An arginine sits on a helix of the bacterial ribonuclease VapC, its long side chain ending in a flat, charged group well suited to donating hydrogen bonds. Around it lie glutamates, aromatic rings and a methionine. This surface is our target, and our binder is a helical miniprotein of 63 residues.

Here is the target: MIGLDTNVLVRYFAQDDAKQSAKATALIESLTDAQPGYLSHVVLIELVWVLQRCYDASREMVAETLERLLRTQGLVVQEAEQVWQALRVYRQGGDFADCLIARAAMAAGCDEVVTFDKGAGKAGMRLL

And here is the starting binder: QFREEEVRDILLNGTFEEKQEAADSGELTEGEVRRFTIKMAVEDVSLRQFGQALAVAFRLMRQ

The predicted pose of the binder on its target:
């Protein structure tokens, strides 16, 4: 099983570097259920940020990208159910990283998640 | 209707070079590609098909 860094996904989706994008494509298209690629929460959070800030991707384009990664045979997502839950809230206007932070904490048995971020209410966090 | 099916056909079935050329020539517009990329949630598409459509969207957005 091979771990995928954020920049491999970025080269694959943006196709903006002839050499690196070709290598990323060859790697990703070689992945199977027997030899999968691994996507961590950290990589997915960074991918969302890069697509939004560097590629001006809309919320809907980012949400579709995450869903396609979740539905791809040969890709193993860290705690995929938590990512699906975060994606649902993200589509409704929540922040993806906040949603995933909240879901991970709840899965670990936390009673609540607290924040100073006034916009995190959709993620299920409590403002201090 | 026929136009939406034409866009779908290019983005799902064309080679990547054909998709890029359709974007560069103006045959595909930014709005059309963005809208279809969002609709792919209801299509049974591969990561390759989705990734190529997304790359075309980013190409059009940078022009």

Every structure and effect you will meet comes from comparing computed models, not from measurement. Each mutant is judged against the parent, meaning the best design so far, and its mutations stay only if it takes the parent's place. At the outset, the binder cannot be placed on the target with any confidence.

We begin with binder Met40 to Asp, Val45 to Glu, Gly51 to Leu and Met61 to Tyr. Together they are predicted to be deleterious. Neither parent nor mutant docks reliably, so we have no contacts to tell us why.

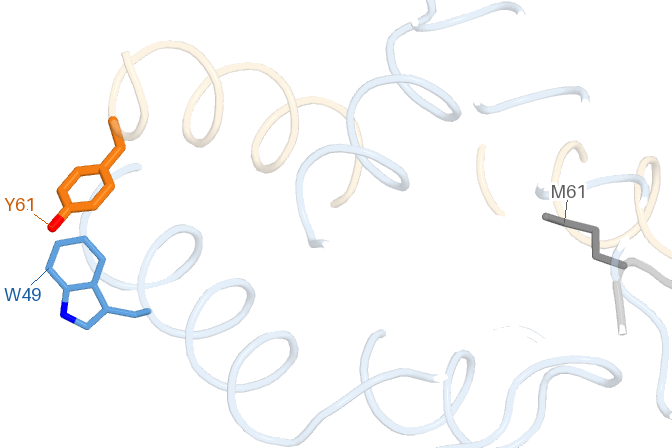
Binder Met61 to Tyr near target Trp49, with the parent laid onto the mutant's pose, the old side chain gray, the new one orange and the target blue. Dashes in these pictures mark polar contacts in a single prediction; the text follows the consensus of the predictions, so the two can differ.

Leu47 to Gln, in the binder's fourth helix, is also predicted to be deleterious. A greasy side chain turns polar, which may remove a useful hydrophobic surface, but the placement remains uncertain.

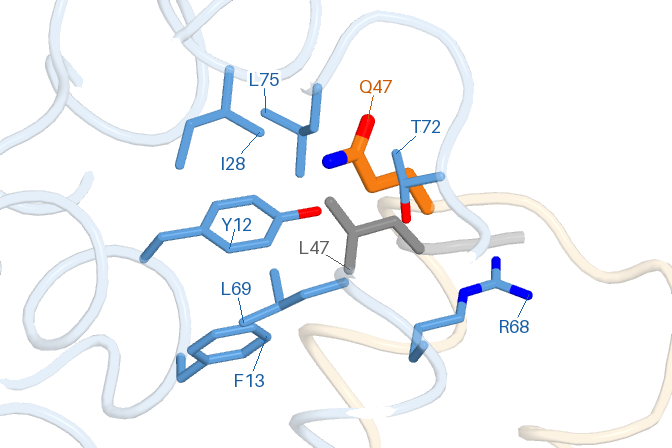
Leu47 to Gln among target Tyr12, Phe13, Arg68 and Thr72.

Now take Phe16 to Asn, Thr37 to Asn, Met40 to Asn and Leu47 to Phe. The predicted effect is deleterious. These mutations span the second, third and fourth helices, and still give us no trustworthy interface to read.

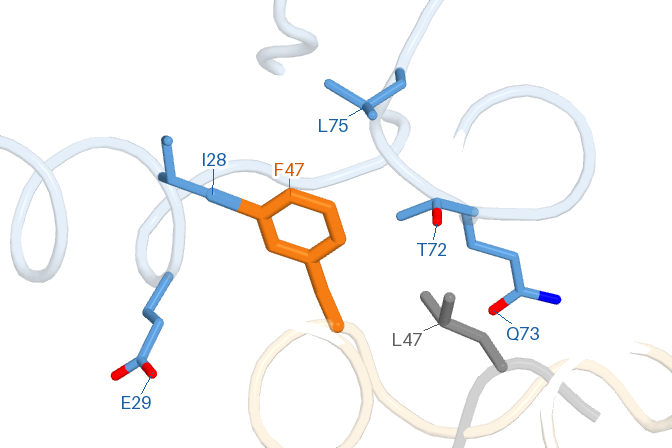
Leu47 to Phe near target Ile28, Glu29 and Thr72, with the parent laid onto the mutant's pose.

What about Thr37 to Leu, in the third helix? It is predicted to be strongly beneficial, and the binder now takes a definite position. Yet Leu37 only grazes target Met61 and Glu64, hardly enough to explain the gain. Leucine favors a helix more than threonine does, so perhaps it steadies the binder's own fold. This becomes the parent.

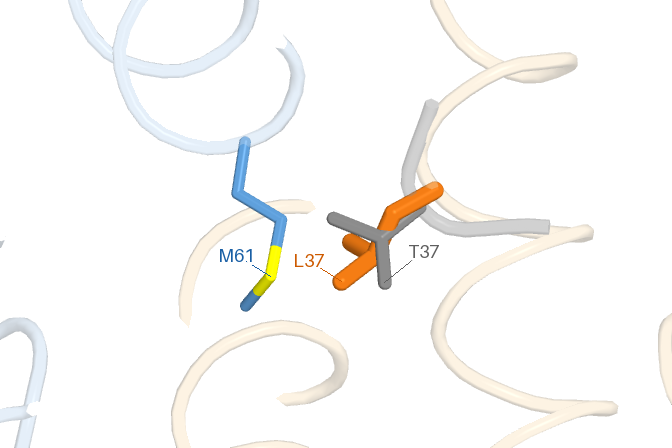
Thr37 to Leu beside target Met61.

Glu43 to Tyr, in the loop between the third and fourth helices, is predicted to be deleterious. The glutamate brushes target Arg68, our opening arginine, whereas the tyrosine finds no lasting partner. Binder Arg48 gains packing against target Glu29, but that may not repay the loss of a negative charge near Arg68.

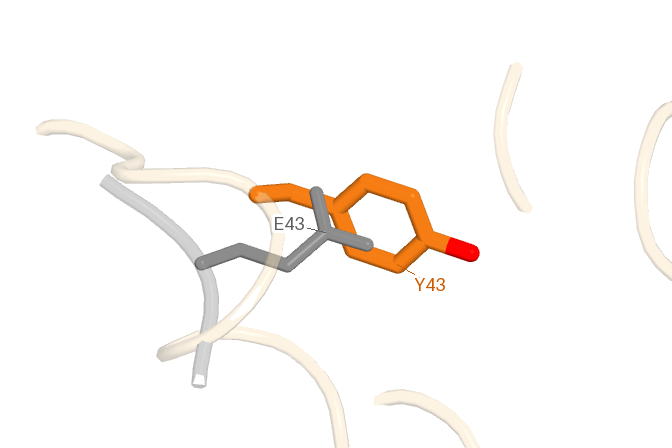
Glu43 to Tyr, with no target residue close enough to draw.

Next we reverse a charge on the third helix, Arg34 to Glu. The prediction is strongly beneficial. Both side chains rest against target Met61, but the glutamate adds a hydrogen bond to target Ser58. That bond plausibly outweighs any repulsion from nearby target Glu60. We carry Glu34 forward with Leu37.

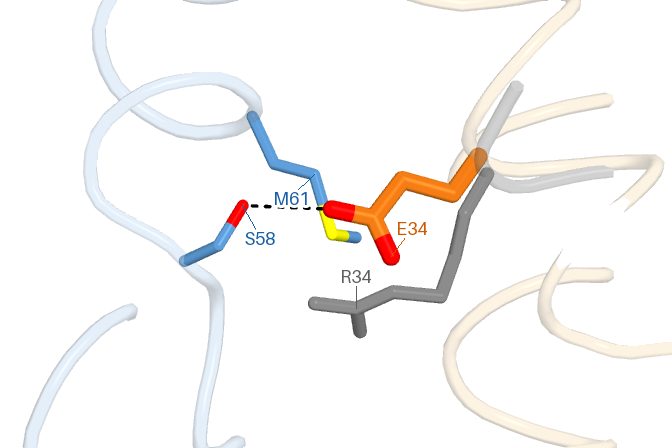
Arg34 to Glu with target Ser58 and Met61.

One helical turn along, Ile38 to Ala is predicted to be deleterious. Isoleucine leans on target Glu60, while alanine just reaches target Glu64. Binder Phe50 picks up target Phe13, but Glu34 loses its bond to target Ser58, suggesting that the larger neighbor helps hold the glutamate in position.

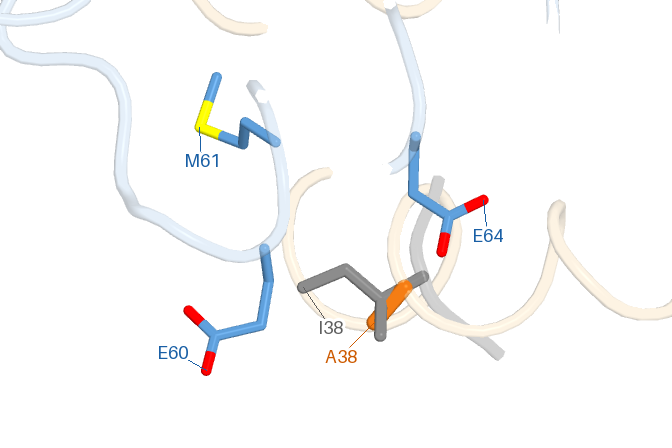
Ile38 to Ala with target Glu60, Met61 and Glu64.

A mutant combining Phe16 to Leu, Val45 to Leu, Phe50 to His and Arg59 to Lys is predicted to be deleterious. The contacts do not explain it. Position 16 still meets target Gln15, the backbone at 45 still bonds to target Arg68, and 59 stays unengaged. His50 keeps phenylalanine's packing against target Glu64, Thr65 and Arg68, even adding a hydrogen bond to Thr65.

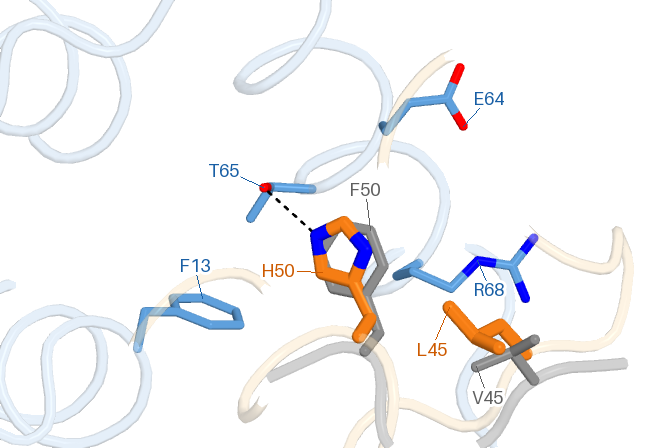
Phe50 to His and Val45 to Leu with target Phe13, Glu64, Thr65 and Arg68.

Now consider Gln1 to Met, Glu34 to Arg, Ile38 to Ala and Met40 to Ala. This set is predicted to be beneficial, and all four enter the parent. Where Met40 has no stable contact, Ala40 offers its backbone to target Arg68 for a hydrogen bond. The backbone of binder Glu43 does likewise, and binder Ala41 settles against target Glu64. Met1 stays off the interface, and Ala38 again trades target Glu60 for a light touch on Glu64.

Notice that the restored Arg34 now bonds to target Ser58, so either charge can make that link. Smaller side chains may let the third helix sit closer, but we cannot credit any one mutation.

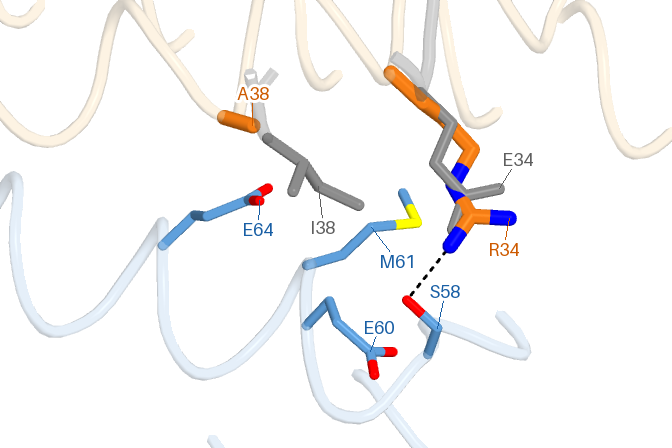
Glu34 to Arg and Ile38 to Ala with target Ser58, Glu60, Met61 and Glu64.

For Ala41 to Lys, Val45 to Ala, Leu47 to Tyr and Arg48 to Val, the predicted effect is strongly deleterious. The binder no longer has a reliable placement. In the parent, Leu47 nestles against target Tyr12, Phe13 and Thr72, and Arg48 forms a salt bridge with target Glu29. Valine cannot make that bridge, and the larger residues at 41 and 47 may crowd the interface.

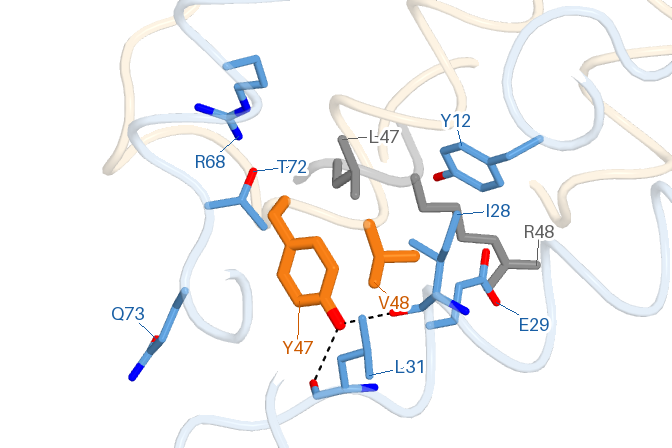
Leu47 to Tyr and Arg48 to Val near target Tyr12, Glu29, Arg68 and Thr72.

Ala40 to Tyr, on its own, is predicted to be strongly deleterious. The backbone bonds from binder positions 40 and 43 to target Arg68 disappear, and the tyrosine merely skims that arginine. Although binder Phe50 gains contact with target Phe13, the bulky ring seems to prevent the close approach those bonds need.

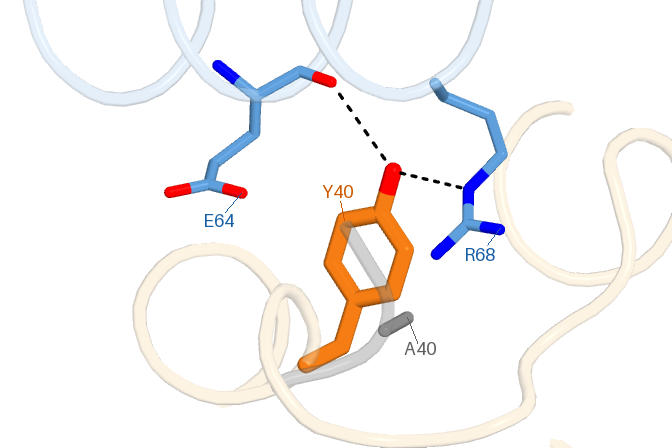
Ala40 to Tyr with target Glu64 and Arg68.

Near the end of the fourth helix, we change binder Met61 to Asn. This is predicted to be highly deleterious. The methionine lies against target Asp56 and the target's own Met61; the shorter, polar asparagine only brushes target Tyr55 and Asp56. Binder Leu37 and Ala41 gain contacts, but Arg34 and Glu43 lose their hydrogen bonds and Leu54 leaves target Thr65. Losing this hydrophobic support apparently shifts the wider interface.

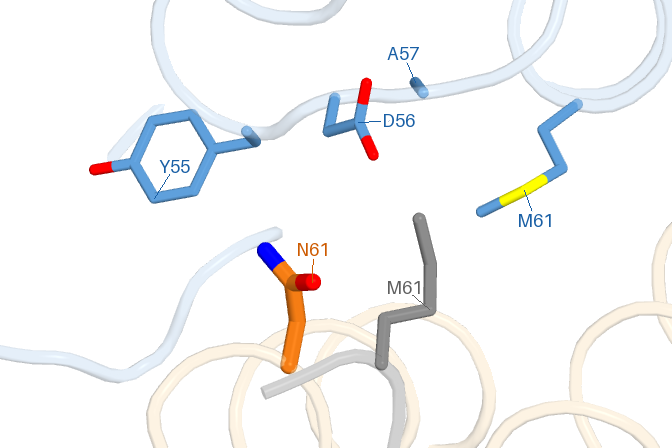
Binder Met61 to Asn with target Tyr55, Asp56, Ala57 and Met61.

Phe16 to Met, Leu37 to Ile, Arg48 to Lys and Phe58 to Tyr are together predicted to be strongly deleterious. Each preserves much of the original chemistry, yet the docking becomes uncertain. One suspect is position 58, where the parent's phenylalanine sits among target Leu51, Tyr55, Ala57 and Met61. An added hydroxyl could be costly in that largely nonpolar pocket.

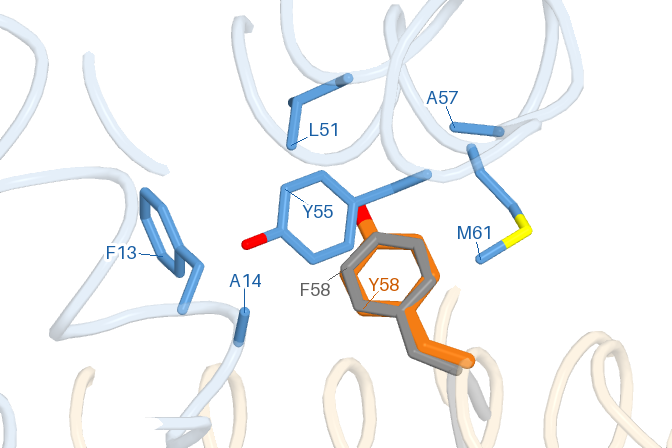
Phe58 to Tyr among target Phe13, Leu51, Tyr55, Ala57 and Met61.

Suppose we combine Leu37 to Ile and Arg48 to Lys with Val45 to Asn and Arg62 to Lys. Again the prediction is strongly deleterious, although the binder stays docked. Lys48 keeps the salt bridge to target Glu29, Asn45 keeps the backbone bond to target Arg68, and Ile37 and Phe50 gain packing. Binder Leu54 loses target Thr65, and position 62 its faint contact with target Tyr55. These modest changes do not explain so large a drop.

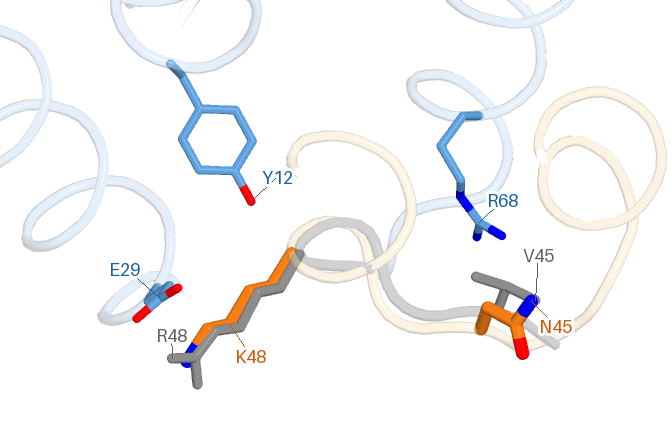
Arg48 to Lys and Val45 to Asn with target Tyr12, Glu29 and Arg68.

Our next mutant carries Leu37 to Tyr, Ala40 to Leu, Phe50 to Leu and Phe58 to Tyr. It is predicted to be severely deleterious, with no dependable arrangement of the chains. Added bulk at 40 and a hydroxyl at 58 are possible causes, as is losing the Phe50 ring that covers target Glu64, Thr65 and Arg68.

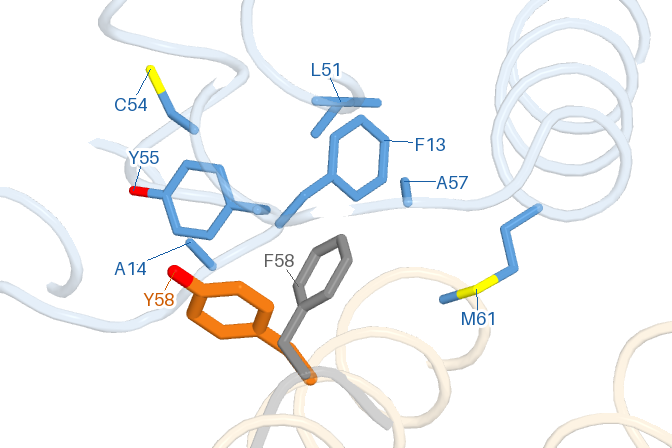
Phe58 to Tyr near target Leu51, Tyr55, Ala57 and Met61, with the mutant laid onto the parent's pose.

With Arg34 to Asn, Glu43 to Arg, Leu47 to Arg and Phe58 to Gln, we get a strongly deleterious prediction. The binder's position is again unresolved. Two hydrophobic interface residues turn polar or charged, and positive charge arrives where the parent meets target Arg68; either could contribute.

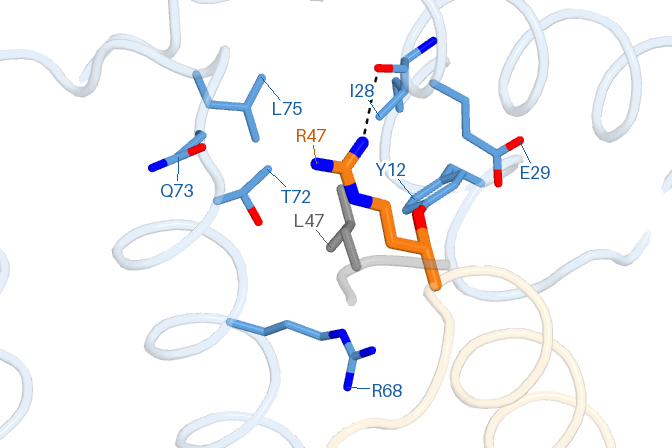
Leu47 to Arg near target Tyr12, Ile28, Glu29, Arg68 and Thr72.

Then come Ala40 to Tyr, Gly51 to Met, Leu54 to Trp and Ala55 to Tyr, predicted as a group to be strongly deleterious. No convincing complex emerges. In the parent, Gly51, Leu54 and Ala55 all face target Phe13, with Ala55 bonding to it backbone to backbone. So close a fit probably leaves little room, though Tyr40 is already costly alone.

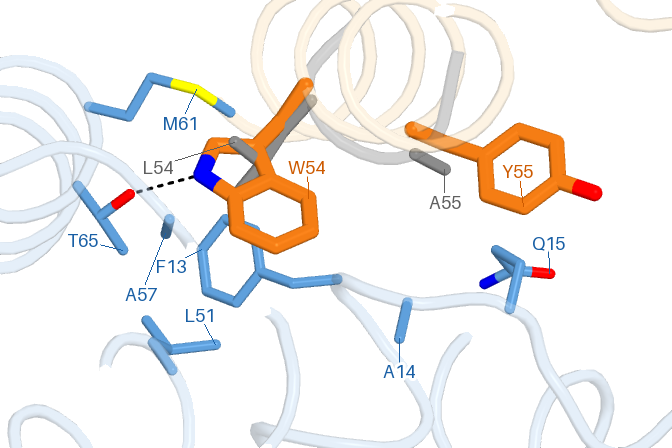
Leu54 to Trp and Ala55 to Tyr near target Phe13, Gln15, Met61 and Thr65.

What does Ala38 to Tyr do? It is predicted to be strongly deleterious. Both residues make only glancing contact with target Glu64, so the contacts leave this result unexplained.

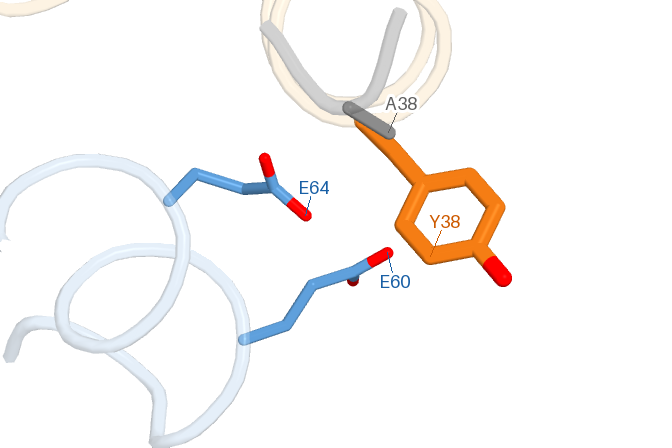
Ala38 to Tyr with target Glu60 and Glu64.

Take Ala41 to Trp, Val42 to Asn, Arg48 to Asn and binder Met61 to His. The combination is predicted to be highly deleterious. Trp41 still meets target Glu64, but Asn42 loses valine's light contact with target Glu67 and Arg71. Asn48 keeps the backbone bond to target Tyr12 without the salt bridge, and His61 keeps target Asp56 but releases target Met61, which Leu37 now contacts. Binder Arg34 switches from target Ser58 to the backbone of Asp56. The lost charge pair and methionine packing may share the blame.

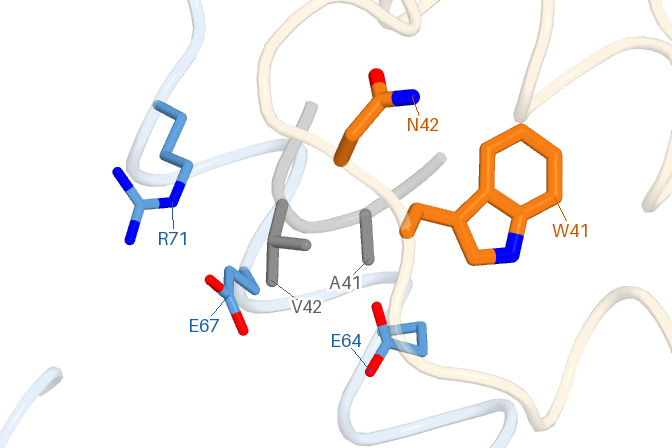
Ala41 to Trp and Val42 to Asn with target Glu64, Glu67 and Arg71.

Our best design overall therefore carries Gln1 to Met, Thr37 to Leu, Ile38 to Ala and Met40 to Ala, with arginine back at 34. Its interface is confidently modelled and predicted to be far better than the start's.

Here is its sequence: MFREEEVRDILLNGTFEEKQEAADSGELTEGEVRRFLAKAAVEDVSLRQFGQALAVAFRLMRQ

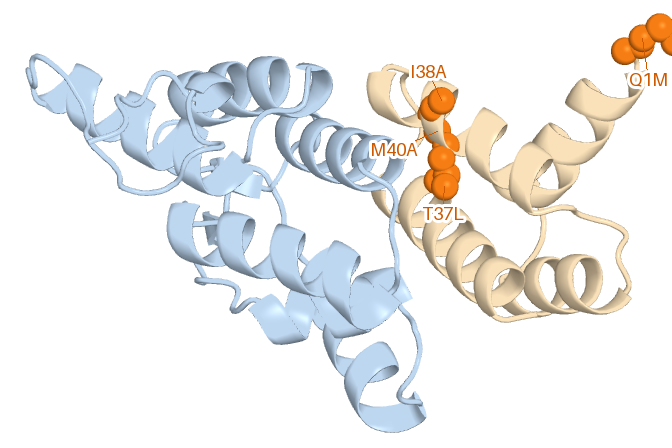
The whole final complex, with the target pale blue, the binder pale orange and side chains that differ from the start as orange spheres.

So what does this target want? The predictions favor a hydrophobic face along the binder's fourth helix: Leu47 and Leu54 against target Phe13, Phe50 across target Glu64, Thr65 and Arg68, Phe58 in the pocket by target Leu51 and Tyr55, and methionine at 61 against the target's Met61. Binder Phe16 and a small Ala55 cover target Gln15.

They also favor polar links around that face. Target Arg68 bonds to the binder's backbone at 40, 43 and 45, an arrangement that fares best here with alanine at 40 and glutamate at 43. Binder Arg48 pairs with target Glu29, the backbone at 48 and 55 bonds to target Tyr12 and Phe13, and a long polar side chain at 34 reaches target Ser58. Leucine is favored at 37 despite scant contact.

Above all, the predictions argue against bulky rings at binder positions 38 and 40 and a short polar residue at 61. More tentatively, since that evidence comes largely from combined mutations, they favor keeping polar groups out of 47, 50 and 58, and extra bulk away from target Phe13.